# Substitutions in a minibinder against the putative mRNA interferase YoeB

The target is the putative mRNA interferase YoeB.

Target sequence: MNFATRLDLNKRPKKKAKSKTRRESVFQTEFREDLKYWVETDRKAALRIFQLIEAIMRDPFQGIGKPEPLKFLGSGVWSRRITQEHRIVYVVGHERVDFVQARYHY

Starting binder sequence: MKIKDLKGLDFRNEKNAEIIADFMLDLLDGAIGEDLEEFLKKHPDYREFFLSMIEFLKKDEKDF

Folding the sequences together gives this model.
């Protein structure tokens, strides 16, 4: 287990009263690499991505970044704008959100 | 790894970008089980590093 990735793993082993409005997050490998790229090269973009993730987890369908369904990629696939050239791509499931990509756009 | 090991990190160092990115995602993953503000209240050492990181990310990259 990556310590930096799962700082509160020990606080999650048992289910507490969970919020009905929150899904679990999954950050796929490409998304992690894209975030590392932004931390290295464009600090404002890295901060924007942090804010977008918070907003997505609060409401995956509304909020900042002009949420847009990408139906040609599959059911539940959405994007939000980091900049004019770059998007976060994420997949909304019933109990989780998978963050797939944080660089480039379709 | 302890949170005190994150103090004094050079955010401009390429090797530290991975650590910083992982920390950002660890905070958000932890907060998904609870609000980020509530998480940081329970973990003041992480709050201090988080605030330092946010200050760094807001500055122009020419500042240091």
């Amino acid at each position: 287990m990556n310590f930096a990735t799962r700082l509160d793993l020990n606080k999650r082993p048992k289910k507490k009263a969970k919020s009905k409005t929150r899904r679990e997050s999954v950050f796929q490998t490409e998304f992690r690499e894209d975030l590392k790229y932004w931390v290295e090269t464009d600090r404002k973009a890295a901060l924007r991505i942090f804010q977008l993730i918070e907003a997505i987890m609060r409401d995956p369908f509304q909020g900042i970044g002009k949420p847009e369904p990408l139906k040609f990629l599959g059911s539940g696939v959405w994007s939000r704008r980091i900049t004019q050239e770059h998007r976060i791509v994420y997949v909304v499931g019933h109990e989780r959100v998978d963050f797939v990509q944080a660089r480039y756009h379709y | 790894m302890k949170i005190k090991d994150l103090k004094g990190l050079d955010f401009r160092n390429e090797k530290n970008a991975e650590i910083i990115a992982d920390f950002m995602l660890d905070l958000l993953d932890g907060a998904i089980g609870e609000d980020l503000e509530e998480f940081l209240k329970k973990h003041p050492d992480y709050r201090e590093f988080f605030l330092s990181m946010i200050e760094f990310l807001k500055k122009d990259e020419k500042d240091f």

Nothing here was measured: all structures and effects on binding are computed predictions.

## Step 1: L25R and D26I

In comparison to the starting design, which serves as the first template, the binder carrying L25R and D26I shows a large predicted loss of affinity. In the binder's first helix, Leu25 rests against target Phe27, Arg32 and Leu35, while Asp26 has no lasting contact. The variant cannot be placed reliably on the target. Arginine probably suits this partly hydrophobic, positively charged site poorly, although D26I may contribute.

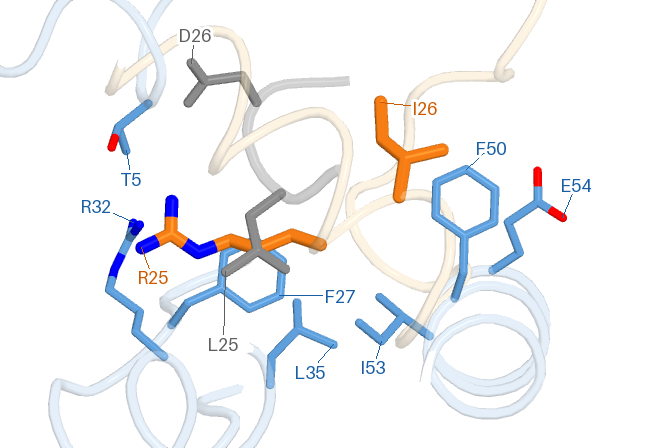
L25R and D26I with target Phe27, Arg32, Leu35 and Phe50; old side chains are gray, new ones orange and target residues blue. In every panel, a dashed line is a polar contact in that particular model; only those that persist from model to model count as bonds in the text.

## Step 2: D22Y and L36I

D22Y and L36I leave the design a much weaker binder in the prediction. Binder Asp22 forms a salt bridge with target Arg32, and binder Leu36, in the second helix, lies against target Phe50. No dependable binding mode emerges for the variant. Tyrosine removes the negative charge and isoleucine alters the hydrophobic shape, so either could be responsible.

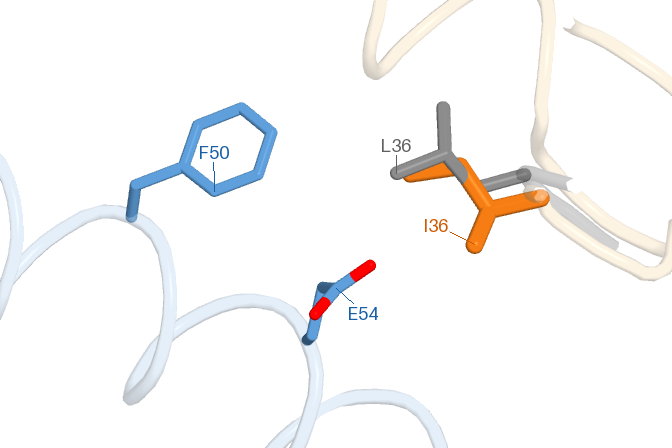
L36I with target Phe50 and Glu54.

## Step 3: A17Q and D26L

If A17Q and D26L are introduced, binding is predicted to weaken sharply. Binder Ala17, in the first helix, sits against target Val39 and Glu40, whereas binder Asp26 has no steady partner. The variant's position on the target is uncertain. Glutamine may be too long for the space that alanine occupies, but its effect is not isolated.

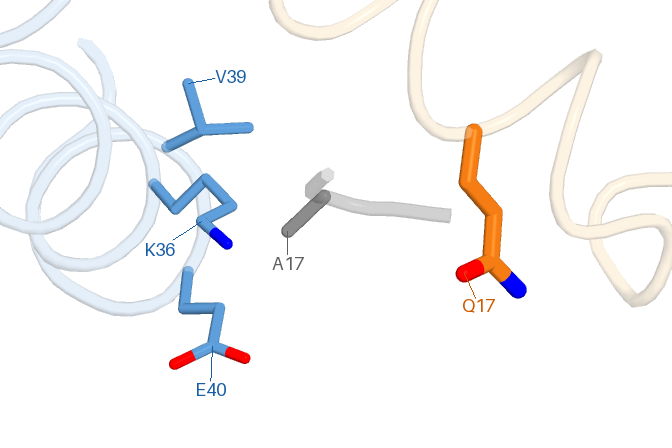
A17Q with target Lys36, Val39 and Glu40.

## Step 4: L25I

As a result of L25I, predicted affinity decreases. Isoleucine retains none of leucine's contacts with target Phe27, Arg32 and Leu35. The binder also shifts, separating its Met24 from target Leu35 and its Ile32 from target Met57, and breaking the backbone hydrogen bond between its Lys59 and target Arg43. Since the two side chains are isomers, shape is the likely cause: isoleucine branches closer to the backbone.

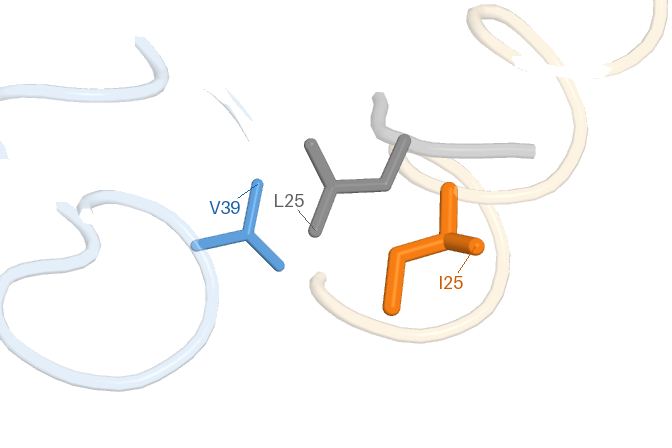
L25I with target Val39.

## Step 5: I32M and H43Y

I32M and H43Y, applied to the template, yield a much looser modelled complex. Both are loop positions in the binder, where Ile32 touches target Met57 and His43 makes no regular contact. Methionine keeps the hydrophobic character of position 32, yet the variant finds no well-defined placement. The contacts do not explain a loss this large.

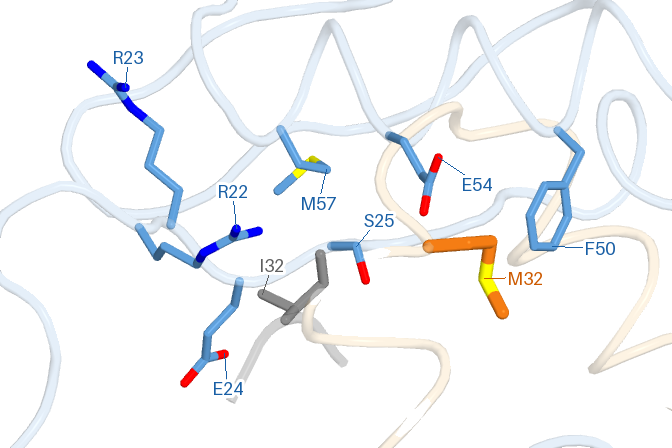
I32M with target Arg22, Glu24, Glu54 and Met57.

## Step 6: L36A and K42R

L36A and K42R are expected to weaken the complex greatly. Of these two residues in the binder's second helix, only Leu36 consistently meets the target, at Phe50. The variant has no trustworthy bound structure. Shortening leucine to alanine plausibly uncovers part of the aromatic ring, though here, as in step 2, a second substitution clouds the interpretation.

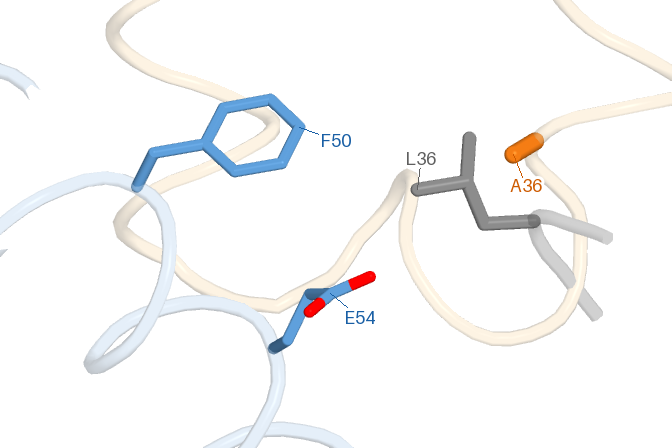
L36A with target Phe50 and Glu54.

## Step 7: D29Y and K58I

In comparison to the template, the binder carrying D29Y and K58I shows a large loss of computed affinity. Binder Asp29 hydrogen-bonds to target Ser25, and binder Lys58, in the third helix, leans on target Leu47. The substitutions alter two separate parts of the interface, and without a reliable model of the new complex neither can be singled out.

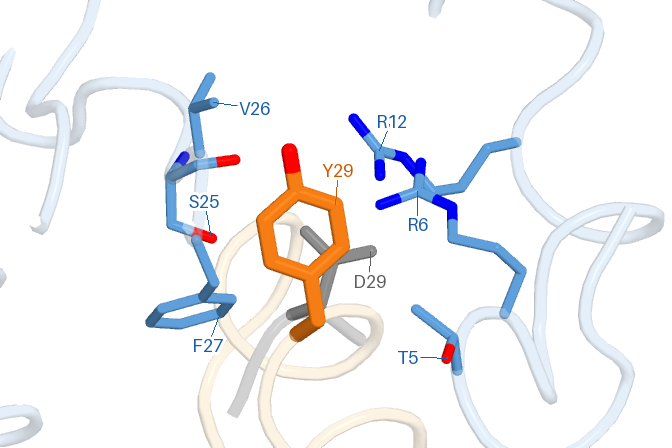
D29Y with target Ser25, Val26 and Phe27.

## Step 8: A21L

A21L leaves the design a far weaker predicted binder. Binder Ala21, in the first helix, lies directly against target Leu35, and with leucine in its place the binder no longer docks convincingly. This single substitution suggests that the two helices approach closely enough to admit a methyl group and little more.

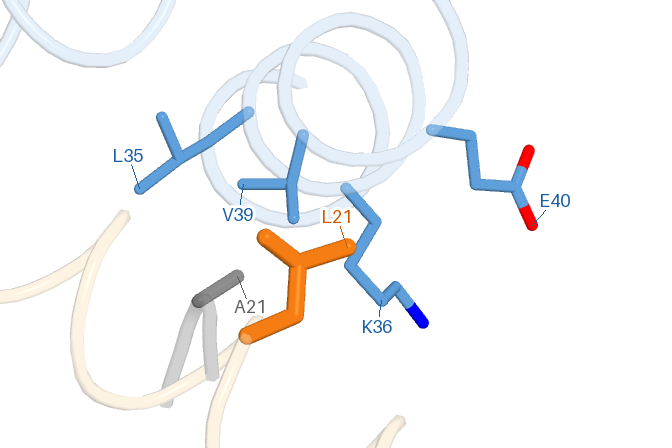
A21L with target Leu35, Lys36, Val39 and Glu40.

## Step 9: A21I and A31E

If A21I and A31E are introduced, binding is expected to weaken severely. Binder Ala31 has no stable contact, while binder Ala21 adjoins target Leu35. The variant's bound arrangement is unresolved. Crowding by isoleucine would agree with step 8, although an effect of the added glutamate cannot be excluded.

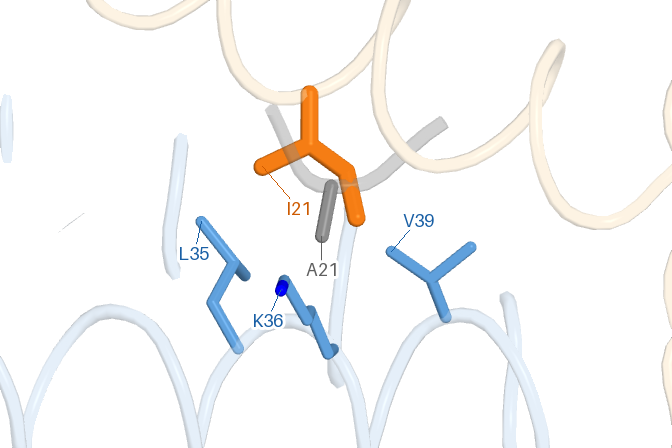
A21I with target Leu35, Lys36 and Val39.

## Step 10: K58E

As a result of K58E, predicted affinity increases, and the variant becomes the template. Binder Glu58 keeps lysine's contact with target Leu47, and also touches target Asn2 and hydrogen-bonds to the backbone of target Phe3. The binder moves, bringing its Glu37 against target Leu7, its Glu61 against target Arg43 and its Asp60 into a salt bridge with target Lys44. The backbone hydrogen bond between binder Lys59 and target Arg43 is lost. A negative charge probably complements this basic stretch of the target better than lysine does.

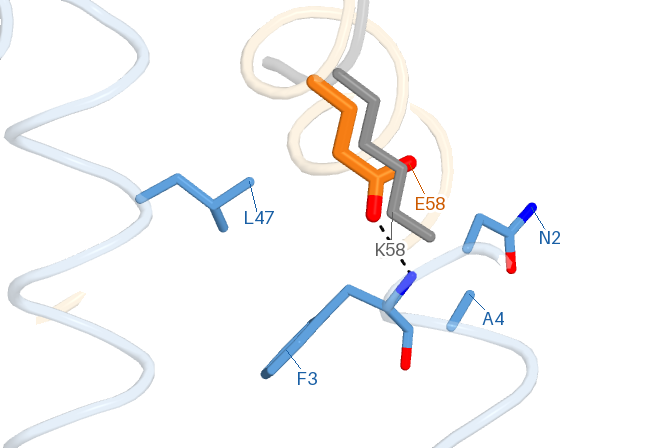
K58E with target Asn2, Phe3, Ala4 and Leu47.

## Step 11: L25V and D35F

L25V and D35F, applied to this template, yield a far looser binder in the prediction. Binder Leu25 still spans target Phe27, Arg32 and Leu35, while the binder's loop residue Asp35 has no persistent contact. No credible complex results. Valine is shorter than leucine and branches like isoleucine, so the apparent misfit of step 4 may recur, with an unknown contribution from D35F.

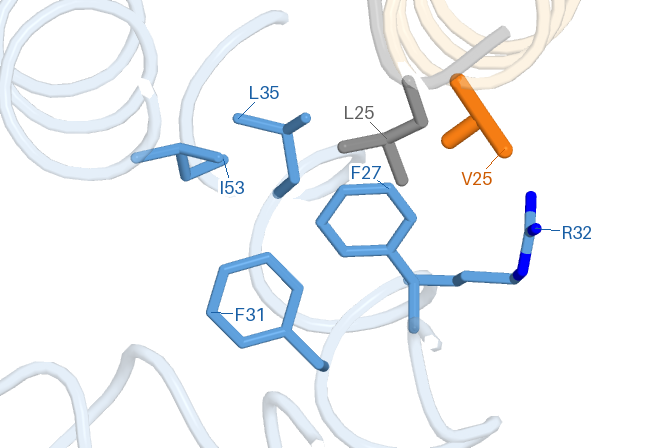
L25V with target Phe27, Phe31, Arg32 and Leu35.

## Step 12: I32R and F49V

I32R and F49V are expected to strengthen the complex, and both are carried forward. In this template, binder Ile32 no longer holds its contact with target Met57. Neither it nor Phe49, in the binder's third helix, engages the target steadily, and the same is true of their replacements. The binder repositions, losing the contact of its Glu37 with target Leu7 and both the packing and salt bridge of its Glu61 with target Arg43. These changes do not account for the gain.

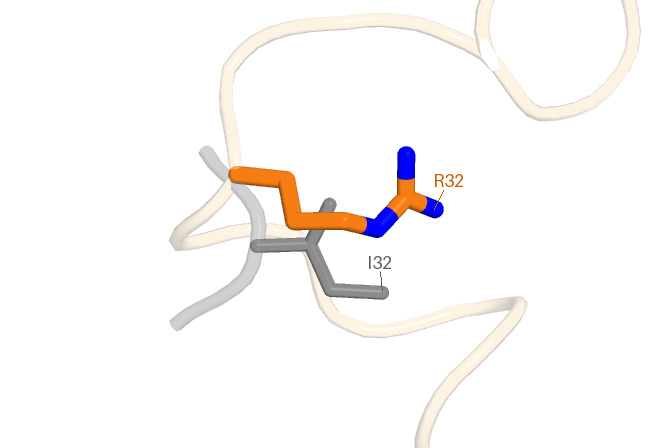
I32R, with no target residue near enough to be drawn.

## Step 13: L57Q and E58Y

In comparison to the template, the binder carrying L57Q and E58Y shows a steep loss of predicted affinity. Binder Leu57 lies against target Arg43 and Leu47, and binder Glu58 also meets that leucine. The variant cannot be positioned with confidence. Glutamine makes a hydrophobic contact polar, while tyrosine removes the charge introduced in step 10, and either may be costly.

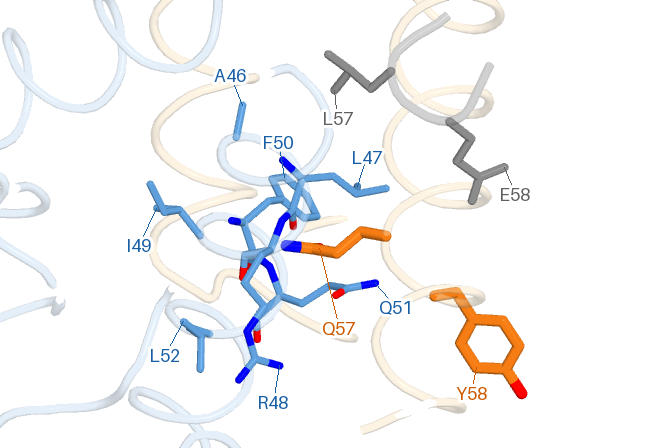
L57Q and E58Y with target Ala46, Leu47, Arg48 and Phe50.

## Step 14: A21E and K62R

A21E and K62R leave the design a much weaker binder as modelled. Binder Ala21 faces target Leu35, whereas the binder's loop residue Lys62 only grazes target Arg43. The variant has no clear binding mode. K62R preserves charge, so the likelier cause is glutamate, which, like leucine and isoleucine, adds bulk at position 21 and also brings a charge to a hydrophobic contact.

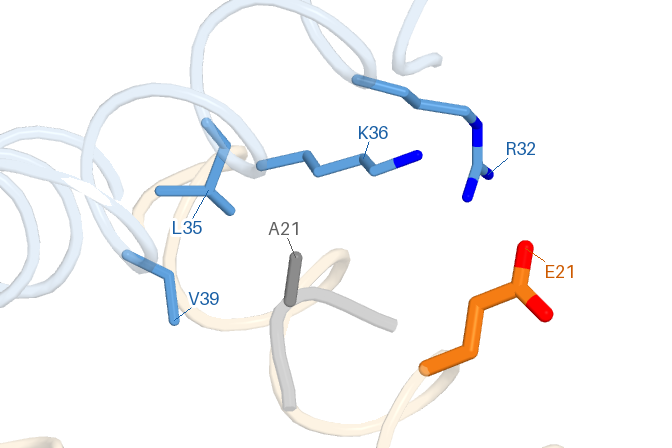
A21E with target Arg32, Leu35, Lys36 and Val39.

## Step 15: D60T

If D60T is introduced, binding is predicted to weaken drastically. Asp60, in the binder's terminal loop, makes only marginal contact with target Arg43 in this template, yet the threonine variant has no reliable placement. So light a contact does not explain the result. Lost attraction to target Arg43 and Lys44 is one possibility, and an altered loop conformation is another.

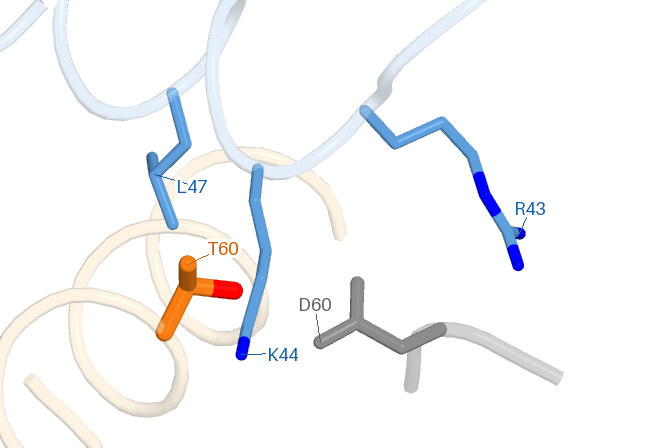
D60T with target Arg43, Lys44 and Leu47.

## Step 16: G30K

As a result of G30K, computed affinity increases, and the substitution joins the template. Binder Gly30, in the first helix, has a backbone hydrogen bond with target Ser25. Lysine gives this up and makes no lasting contact of its own, but binder Leu27 now reaches target Phe50. The benefit may be indirect: lysine favors helical structure more than glycine does and could steady this part of the helix.

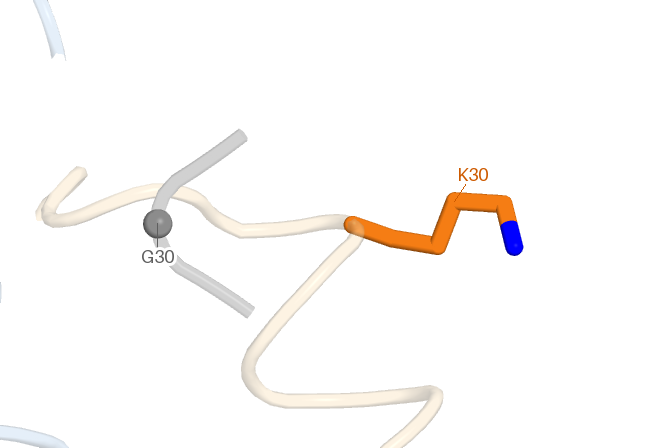
G30K, with no target residue near enough to be drawn.

## Step 17: A17P and H43N

A17P and H43N, applied to the template, yield a tighter predicted binder, and both are retained. Binder Pro17 meets target Val39 and Glu40 just as alanine does, and binder position 43 remains without a steady partner. The contacts therefore reveal neither the reason for the gain nor which substitution supplies it. The compact proline ring may fit where the longer glutamine of step 3 would not.

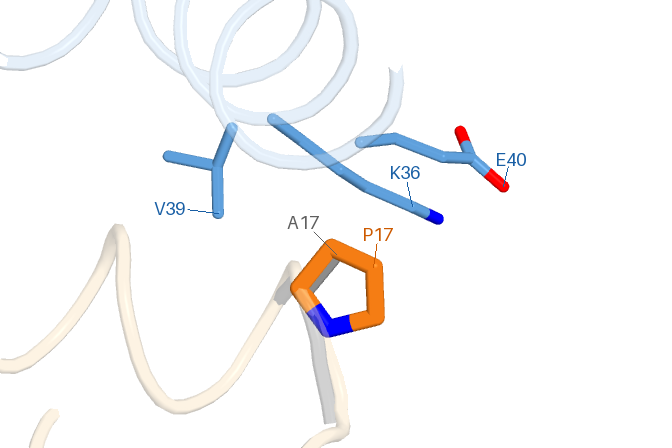
A17P with target Lys36, Val39 and Glu40.

## Step 18: D29Y and F56Y

D29Y and F56Y are expected to leave the strength of the complex about unchanged, and neither is adopted. Binder Tyr29 exchanges aspartate's hydrogen bond to target Ser25 for a hydrogen bond and packing with target Glu24. Binder Tyr56 preserves phenylalanine's packing and backbone hydrogen bond with target Arg43. Tolerance of tyrosine at position 29 hints that K58I contributes to the loss in step 7, although the templates differ.

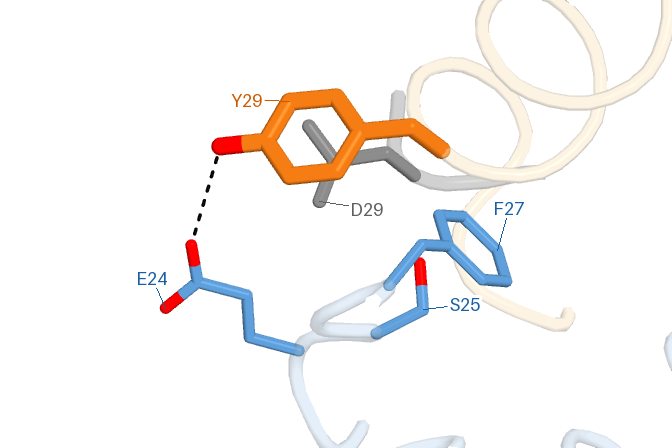
D29Y with target Glu24, Ser25 and Phe27.

## Step 19: L25F

In comparison to the template, the binder carrying L25F shows a large predicted loss of affinity. Phenylalanine keeps leucine's contacts with target Phe27, Arg32 and Leu35 and adds target Phe31, but the binder is displaced. Its Asp22 loses the salt bridge to target Arg32, its Asp29 loses the hydrogen bond to target Ser25, and its Leu28 trades target Glu54 for Phe27. The larger ring seems to be accommodated at the expense of the polar contacts on either side.

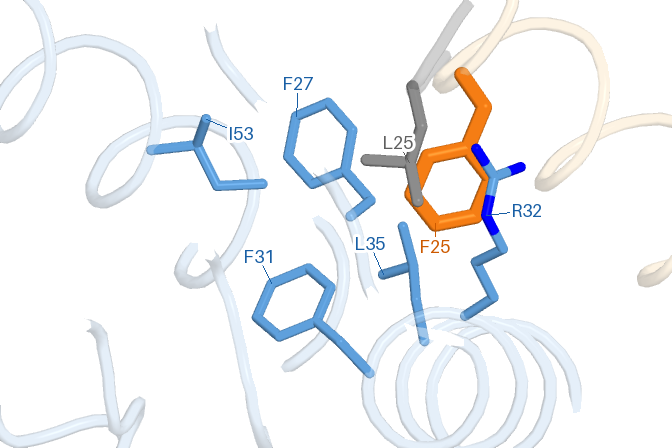
L25F with target Phe27, Phe31, Arg32, Leu35 and Ile53.

## The resulting design: A17P, G30K, I32R, H43N, F49V and K58E

The best design is the template produced in step 17. It is predicted to bind far better than the starting design, and its interface is modelled with confidence.

Final binder sequence: MKIKDLKGLDFRNEKNPEIIADFMLDLLDKARGEDLEEFLKKNPDYREVFLSMIEFLEKDEKDF

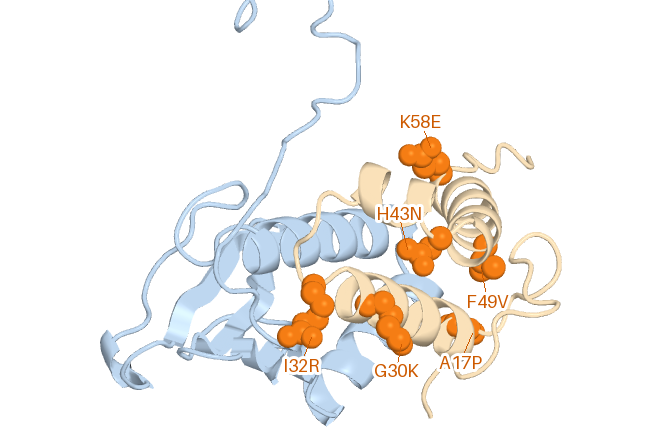
The whole final complex, with the target in pale blue, the binder in pale orange and side chains that differ from the start as orange spheres.

## What the predictions favor against YoeB

The predictions favor a closely fitted helix laid across target Phe27, Leu35, Val39, Phe50 and Ile53. On the binder, this means a compact residue at position 17, alanine at 21 and leucine at 25, supported by the hydrophobic Ile20, Met24 and Leu28. Target Phe50 is surrounded by binder Met24, Leu27, Leu28, Leu36, Phe50 and Met53. Of that group only Leu36 is varied, and never alone, so its importance is inferred mainly from the structure.

Polar contacts border this surface. Binder Asp22 pairs with target Arg32, and binder Asp29 bonds to target Ser25, although tyrosine can be tolerated at 29. In the final model, the binder's own Arg32 lies against target Arg22 and Glu24. Near target Arg43 and Leu47, the favored design has an aromatic residue at binder position 56, leucine at 57 and acidic residues at 58 and 60, the acids each being supported by a single substitution. Lysine is preferred to glycine at binder position 30 despite making no steady contact.

The changes to avoid in the binder, according to the predictions, are a larger side chain at 21, any of the tested replacements for Leu25, and removal of negative charge near target Arg43. At the close-fitting positions, shape appears to matter more than added hydrophobic bulk.